User: What is the target, and where does the binder sit?

Model: It is a BadM/Rrf2 family transcriptional regulator from Sphingomonadales. The binder, a nanobody, covers a site of helices, strands and loops. All structures and binding outcomes here are computed predictions, not assay results.

User: The target sequence is: MRLSNLTDYAVVVLRQVVHHGAGAKCLTTLTMAEKTGLPLPTVQKLMGRLAAAHLLTSLRGMGGGFTLARPAEEITLADVVEAIEGPIAMSSCDNKESLCKFSAECGMRPRWPEVNRTVKNALESISLKSLAGAS

The starting nanobody is: EVQLAESGGGLVEPGGSLRLSCAASGRLADDYGMGWGRQAPGKQRELVATITTYGRTHYVDSVKGRFTISRDNAKNTVYLQMNSLKPEDTAVYYCNAGWLDESGRIEDSWGQGTQVTVSS

The two are predicted to dock like this:
């Protein structure tokens, strides 16, 4: 599995949301672009995927402000990776067009779903709270 | 504007099951999340189950293992299968949708709610 730069940027954005907290000014797409140094279109793309994944929600009456949709300890790295990259899969060997040409001899075809689940579970053990360095 | 229509609420005995459904219509973004919240008497509304367009789910601890969320993207419809219902599950259940609109604002839309009552 190979993560894009957008996943790294999504983590940076979410860490800023955690650190912003109950500050005096609302956190907006524009202020996020300023804080991160990312282009505004990139920030909008990230925010859209994060909102559609129920990781960010609007602040009513704040002119487009954002906050976490749930507590940082309930958001995992798996949530972020899948919001940006789509469903986690380590290999295509578990389909009929697999690169594993020796699947009958290999014995790994029935094992790839288990490997994918193990990787996903490891990512689910890492919370956004720990990534934000609250500890 | 997005409209959400819930159905499937009712009265059920403890240990019983209900299946809620919610159809979304109107100006839907290409990528939007759906979910279910609930509001018990005297309490704040809480989001209890969510599902993404690609099928990733999240549940609060109080419903894990008992509730199952699913969606049919072709029908813009989300379902909540509620099993092993308890009196503390009594609430108005609201359908939710969330997305980023064309102006760069995050929008949350909630339905009118459907009553679920668990009592003997």
């Amino acid at each position: 599995m190979r993560l894009s730069n957008l996943t790294d940027y999504a983590v940076v954005v979410l860490r800023q949301v955690v650190h912003h907290g109950a500050g005096a000014k609302c956190l907006t797409t524009l202020t996020m672009a300023e804080k991160t140094g990312l282009p505004l279109p990139t920030v909008q793309k990230l925010m859209g995927r994060l909102a559609a994944a129920h990781l960010l929600t609007s602040l009513r009456g704040m002119g487009g402000g954002f906050t976490l949709a749930r507590p940082a300890e309930e958001i995992t790295l798996a949530d972020v990776v899948e919001a940006i990259e789509g469903p986690i899969a380590m290999s295509s060997c578990d389909n009929k067009e697999s690169l594993c040409k020796f699947s009958a001899e290999c014995g790994m075809r029935p094992r790839w779903p288990e490997v994918n689940r193990t990787v996903k579970n490891a990512l689910e053990s890492i919370s956004l709270k720990s990534l934000a360095g609250a500890s | 504007e997005v409209q959400l229509a819930e159905s499937g609420g009712g009265l059920v005995e403890p240990g019983g099951s209900l299946r809620l459904s919610c159809a979304a219509s109107g100006r839907l973004a290409d990528d939007y999340g759906m979910g279910w919240g609930r509001q018990a008497p005297g309490k704040q509304r809480e989001l209890v189950a969510t599902i993404t367009t690609y099928g990733r789910t999240h549940y609060v601890d109080s419903v894990k293992g008992r509730f199952t969320i699913s969606r049919d993207n072709a029908k813009n419809t989300v379902y909540l299968q509620m099993n092993s219902l308890k009196p503390e599950d009594t609430a108005v259940y609201y359908c939710n949708a969330g997305w980023l609109d064309e102006s760069g604002r995050i929008e949350d839309s909630w339905g009118q709610g459907t009553q679920v009552t668990v009592s003997s």

Model: Numbering runs sequentially along each chain, not by an antibody scheme. Substitutions are always in the binder. Each design is built on and compared with the best so far, called the reference.

User: Binder G104 grazes target T29 and Q44, while R105 rests on target G63 and G64. Is complex formation favoured or disfavoured by G104R with R105N, both in CDR3?

Model: Disfavoured, by prediction, so the reference stays. R104 packs against target Q44, and N105 keeps only target G64. Losing the G63 contact may matter, but neither substitution is isolated.

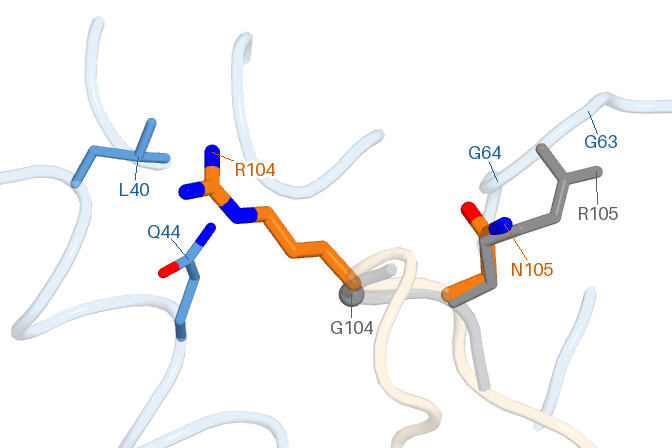
G104R and R105N near target L40, Q44, G63 and G64, with old side chains gray, new ones orange and target residues blue. Only one of the repeated predictions is pictured each time, with dashes for its possible hydrogen bonds; a bond that most other predictions lack is treated as absent in the text.

User: In CDR1, G33 shares a backbone hydrogen bond with target A52. Summarise the binding consequence of G33V with G104R.

Model: Greatly reduced predicted binding, and neither is kept. No reliable pose emerges. With the backbones so close, position 33 may lack room for a side chain.

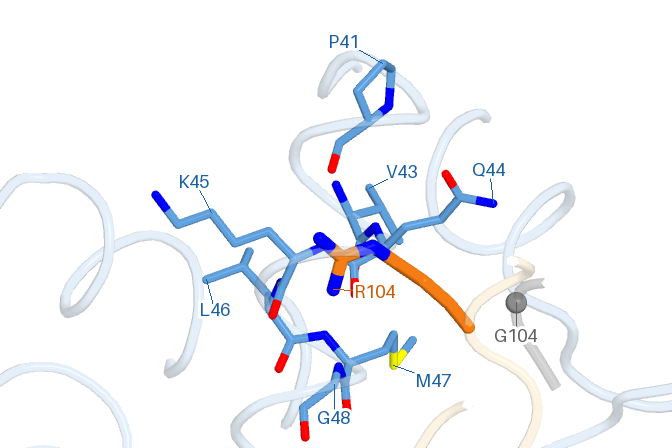
G104R laid onto the reference pose, near target P41, Q44 and M47.

User: Beside that glycine, binder Y32 brushes target A52. Does Y32G with G33Y weaken or strengthen the association?

Model: It is predicted to weaken it sharply, leaving the reference unchanged. The binder cannot be placed with confidence. Crowding at 33 would fit again, though removing Y32 could also unsettle the loop.

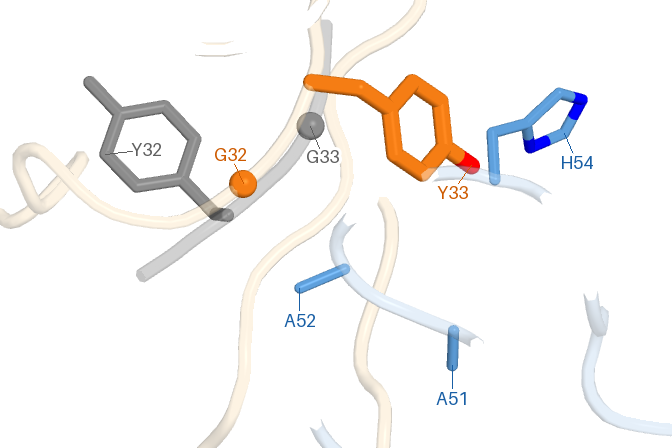
Y32G and G33Y near target A51, A52 and H54.

User: In CDR3, G98 lightly touches target A51 and A52. Is complex formation favoured or disfavoured by G98S with G104R?

Model: Favoured in the predictions, and this becomes the reference. S98 hydrogen-bonds to the target's A51 backbone and meets its H54. R104 lies against target T29 and Q44, with a backbone hydrogen bond to T29, and binder I106 gains target M47. The new bonds plausibly anchor CDR3, though credit cannot be divided.

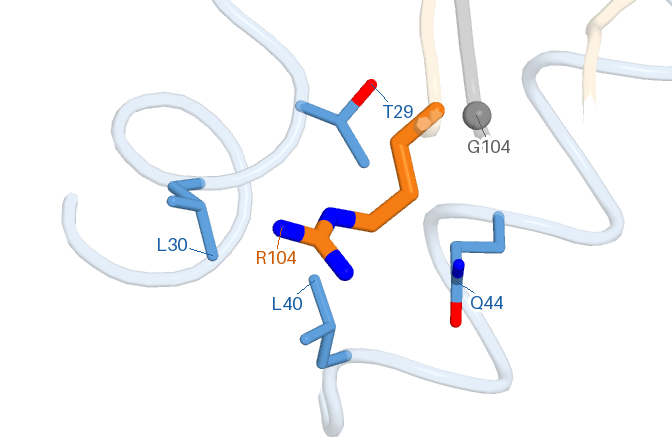
G104R near target T29, L30, L40 and Q44.

User: Binder W99 skims target A51, and R105 now rests on target G64. What is the binding consequence of W99F with R105N?

Model: Enhanced predicted binding, so both join the reference. F99 and N105 touch the same residues as before, so contacts do not explain the gain.

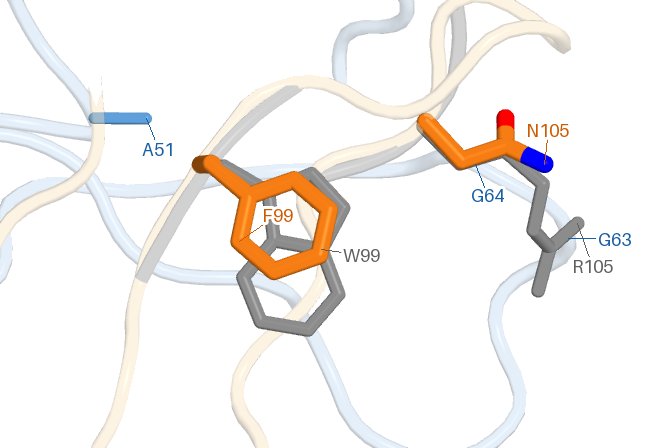
W99F and R105N near target A51, G63 and G64.

User: Binder Y32 brushes target A52, and L100 in CDR3 sits against target Q44, M47 and G48. Does Y32R with L100F weaken or strengthen the association?

Model: It weakens the modelled association greatly, and both are dropped. Each position keeps its partners, but binder L47, N96 and S98 all lose contacts with target H54. The rigid ring or the new charge may shift the binder away from that histidine.

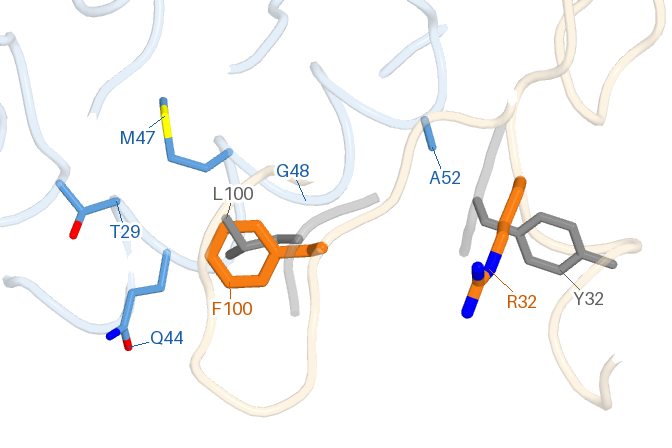
Y32R and L100F near target Q44, M47, G48 and A52.

User: In CDR2, Y54 leans on target G86 and P87, while binder S98 engages target A51 and H54. Do Y54L and S98L favour or disfavour complex formation?

Model: They strongly disfavour it, by prediction, so the reference stands. There is no dependable pose to inspect. Leucine may be too large at 98, or a poor replacement for tyrosine's flat ring against proline.

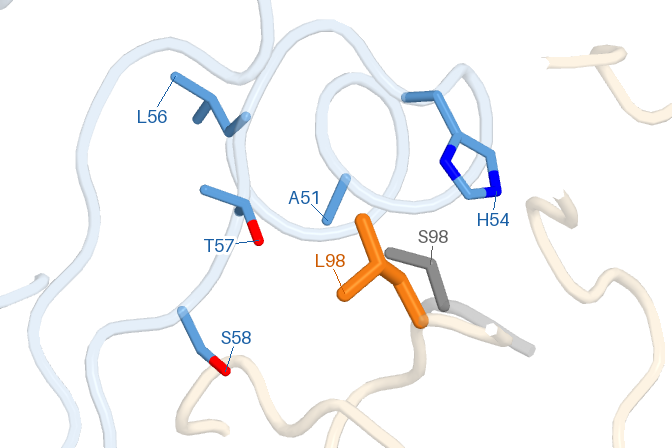
S98L near target A51, H54 and L56.

User: T52 in CDR2 contacts target A53, and binder N105 contacts target G64. Summarise the binding consequence of T52I with N105I.

Model: Reduced predicted binding, and neither is retained. Both isoleucines keep those contacts, and binder D31 gains a salt bridge to target R49. The contacts leave the decline unexplained.

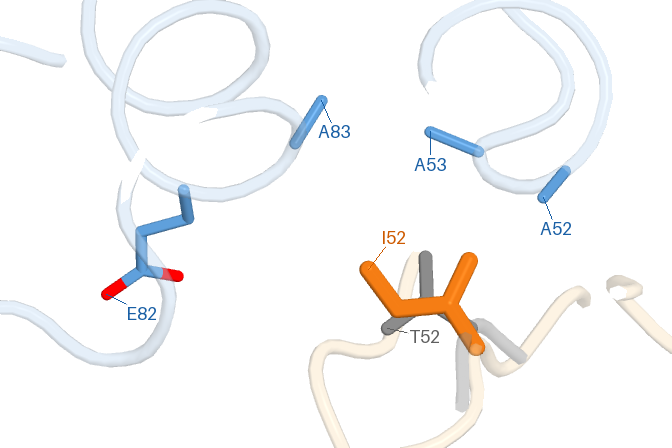
T52I near target A52, A53, E82 and A83.

User: In CDR2, R56 meets target A78 and forms salt bridges with target D79, E82 and E124, near the like-charged K120. Binder H58 packs against and hydrogen-bonds to target R70. Does R56G with H58S weaken or strengthen the association?

Model: A large weakening is predicted, so the reference holds. G56 hardly reaches the target, and S58 bonds to target D79 instead. The binder gains contacts with target R49 and E82, but its G33 backbone bond goes, as does packing against target P87 and Q44. Trimming both side chains probably lets it shift.

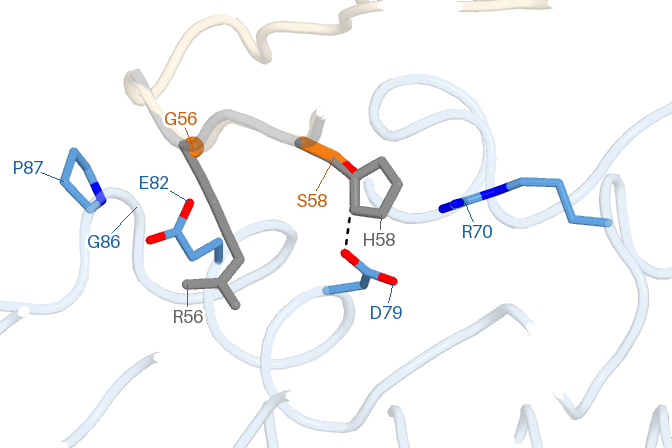
R56G and H58S near target R70, D79 and E82, with the old binder laid onto the new pose.

User: Binder S98 bonds to the backbone of target A51, a residue F99 only skims. Is complex formation favoured or disfavoured by S98A with F99M?

Model: Neither; predicted formation is about the same, and the reference stays. A98 still meets target H54, and M99 skims A51. The serine's bond disappears, along with R104's bond to target T29 and L100's contact with target Q44, suggesting these are dispensable here.

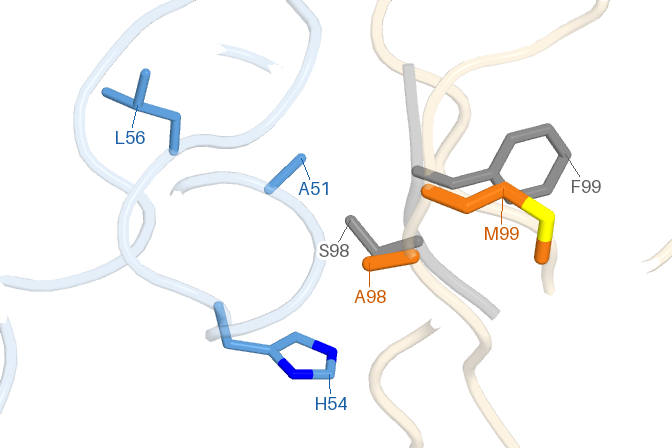
S98A and F99M near target A51, H54 and L56.

User: D108 in CDR3 hydrogen-bonds to target T57. What is the binding consequence of D108E with S98V, which replaces that same serine?

Model: Essentially unaltered predicted binding, so neither is adopted. E108 keeps the bond, and V98 fits against target A51 and H54. Position 98 apparently accepts a compact side chain without a hydroxyl.

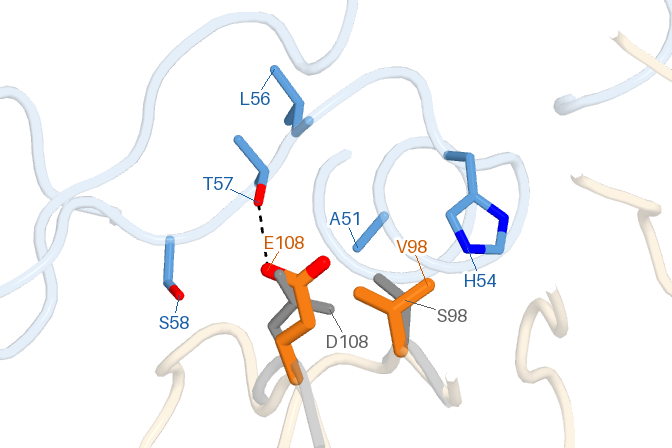
S98V and D108E near target A51, H54, T57 and S58.

User: Binder G33 and D108 bond to target A52 and T57, respectively. Does G33R with D108T weaken or strengthen the association?

Model: It weakens it severely in the predictions, and the reference remains. No trustworthy pose results. Every replacement of G33 so far fares this way, suggesting a tight fit, although each comes with another substitution.

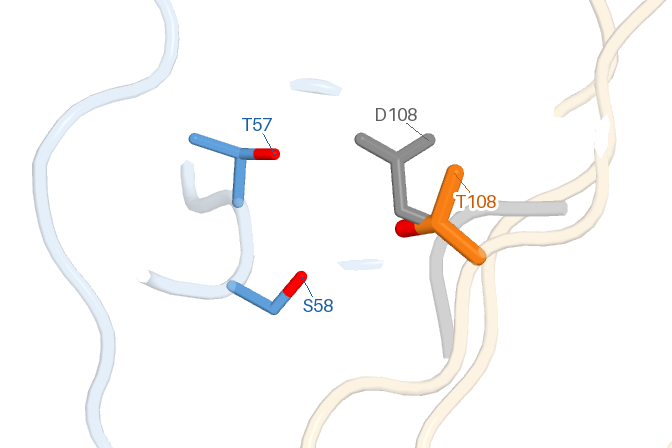
D108T laid onto the reference pose, near target T57 and S58.

User: Binder R56 pairs with the target's acidic patch, and L100 with target Q44, M47 and G48. Do R56L and L100M favour or disfavour complex formation?

Model: Neither, as modelled, and the reference is unchanged. L56 packs against target E82, and M100 against target Q44 and M47. The arginine's salt bridges, G33's backbone bond and Y54's contact with target P87 are lost. Binder D31 and Y54 gain target R49, which may compensate.

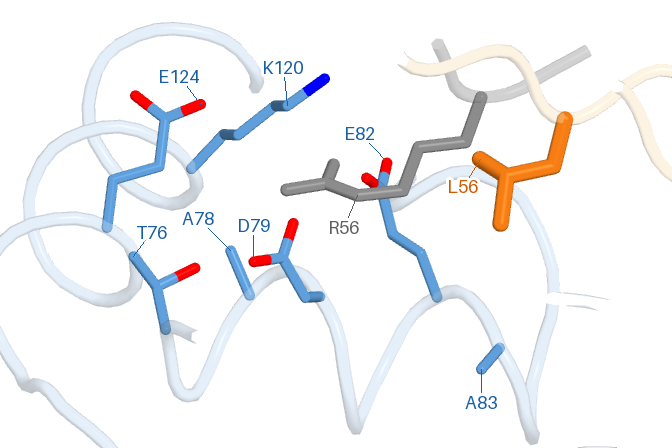
R56L near target A78, D79, E82 and E124.

User: Binder H58 bonds to target R70, and N105 touches target G64. Summarise the binding consequence of H58D with N105H.

Model: Reduced predicted binding, so both are set aside. H105 keeps its contact. D58 forms a salt bridge with R70 but sits near target D79, while binder R56 nears R70 and bonds to the target's A53 backbone. The G33 bond and packing against target A78 and P87 are lost. Repulsion between like charges may outweigh the new bridge.

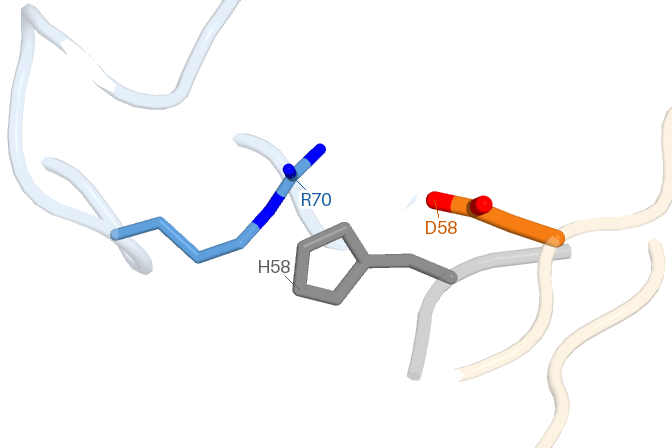
H58D beside target R70.

User: Binder Y54 covers target G86 and P87, and R56 faces target D79, E82 and E124. Does Y54T with R56E weaken or strengthen the association?

Model: The predicted association is far weaker, and neither carries forward. The pose is uncertain, but the acidic patch would probably repel glutamate, and losing the ring may add to the cost.

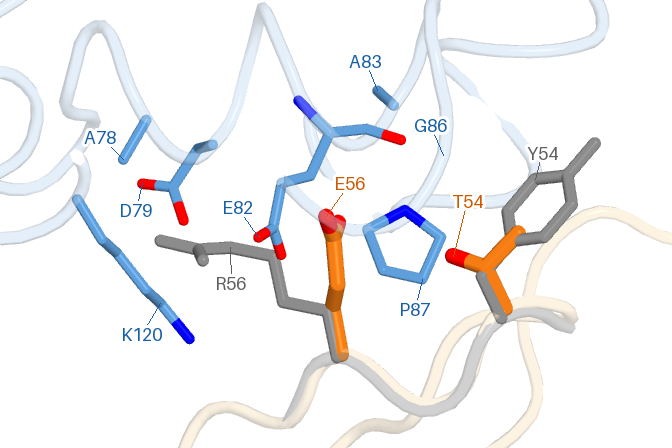
Y54T and R56E laid onto the reference pose, near target D79, E82, G86 and P87.

User: Binder L100 contacts target Q44, M47 and G48, while R104 spans target T29, L40 and Q44. Is complex formation favoured or disfavoured by L100I with R104K?

Model: Disfavoured, by prediction, so the reference stays. I100 keeps its partners, but K104 retains only Q44, and binder L47 loses target H54. Lysine may lack the reach and broad tip that let arginine cover this patch.

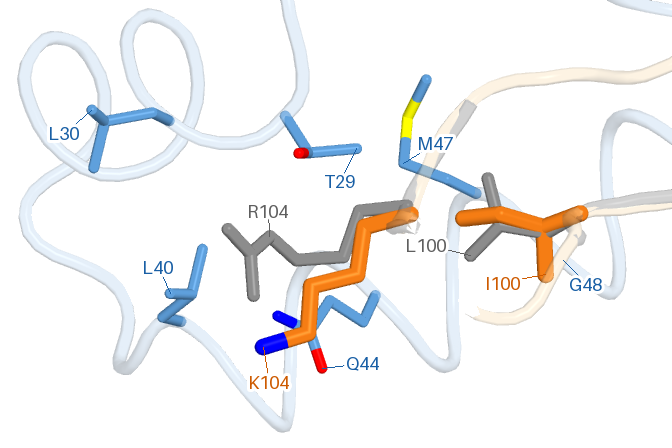
L100I and R104K near target T29, L40, Q44 and M47.

User: Binder R56 bridges to the target's acids, and S98 engages target A51 and H54. What is the binding consequence of R56E with S98T?

Model: Greatly reduced predicted binding, and both are discarded. No convincing pose appears. Both R56E designs behave alike, which fits charge repulsion, though threonine's part is unresolved.

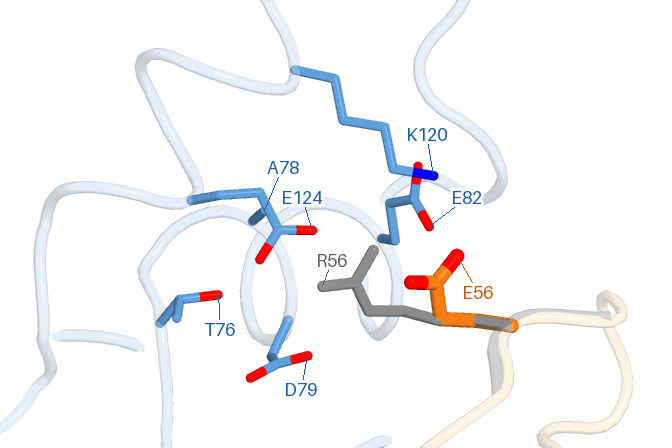
R56E laid onto the reference pose, near target D79, E82, K120 and E124.

User: Binder T52 rests on target A53, and D108 bonds to target T57. Does T52S with D108N weaken or strengthen the association?

Model: It strengthens the predicted association, making this the reference. S52 only grazes target A52 and A53, N108 only grazes target T57 and S58, and binder L47 loses target H54. These lighter contacts do not explain the gain.

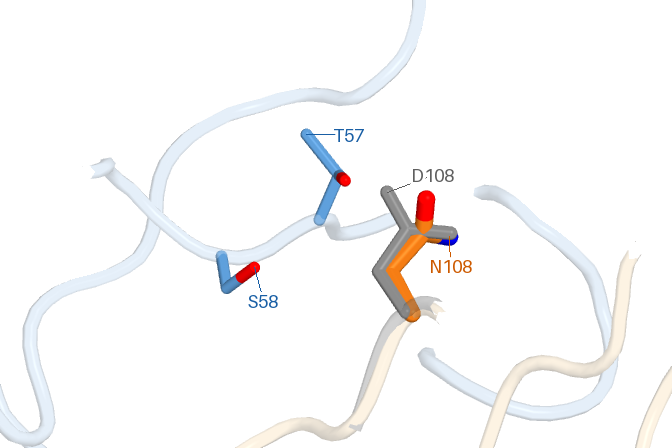
D108N near target T57 and S58.

User: Which design is best overall?

Model: The one carrying T52S, G98S, W99F, G104R, R105N and D108N. Its predicted binding is far better than the start's, and its interface is modelled with confidence.

Its sequence is: EVQLAESGGGLVEPGGSLRLSCAASGRLADDYGMGWGRQAPGKQRELVATISTYGRTHYVDSVKGRFTISRDNAKNTVYLQMNSLKPEDTAVYYCNASFLDESRNIENSWGQGTQVTVSS

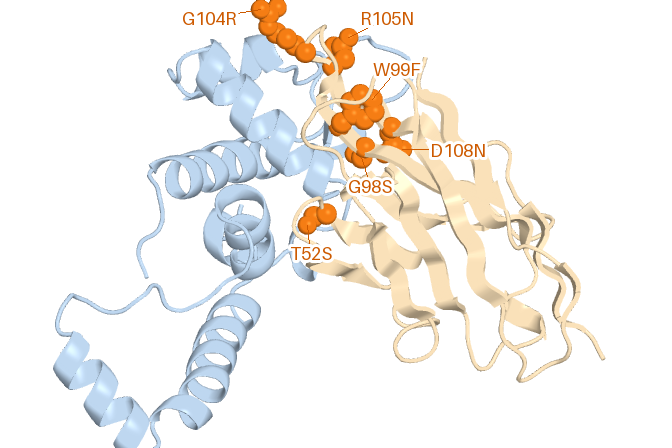
The whole final complex, with the target pale blue, the binder pale orange and side chains that differ from the start as orange spheres.

User: What does this target want from a binder?

Model: Since the substitutions come in pairs, single-position preferences are inferences. In CDR1, the predictions favour glycine at 33, close to the target's A52 backbone. In CDR2, they favour tyrosine at 54 against target G86 and P87, histidine at 58 against target R70, and arginine at 56 facing the acidic patch, though leucine is tolerated there alongside L100M.

In CDR3, they favour serine, alanine or valine at 98 beside target H54, leucine or methionine at 100 against target Q44 and M47, and, in the presence of S98, arginine at 104 across target T29, L40 and Q44. Binder I106, never varied, covers a largely hydrophobic patch including target M47, L56 and F66.

They argue against side chains at 33, acids at 56 or 58, trimming 56 and 58 together, and probably bulkier residues such as leucine at 98 or phenylalanine at 100.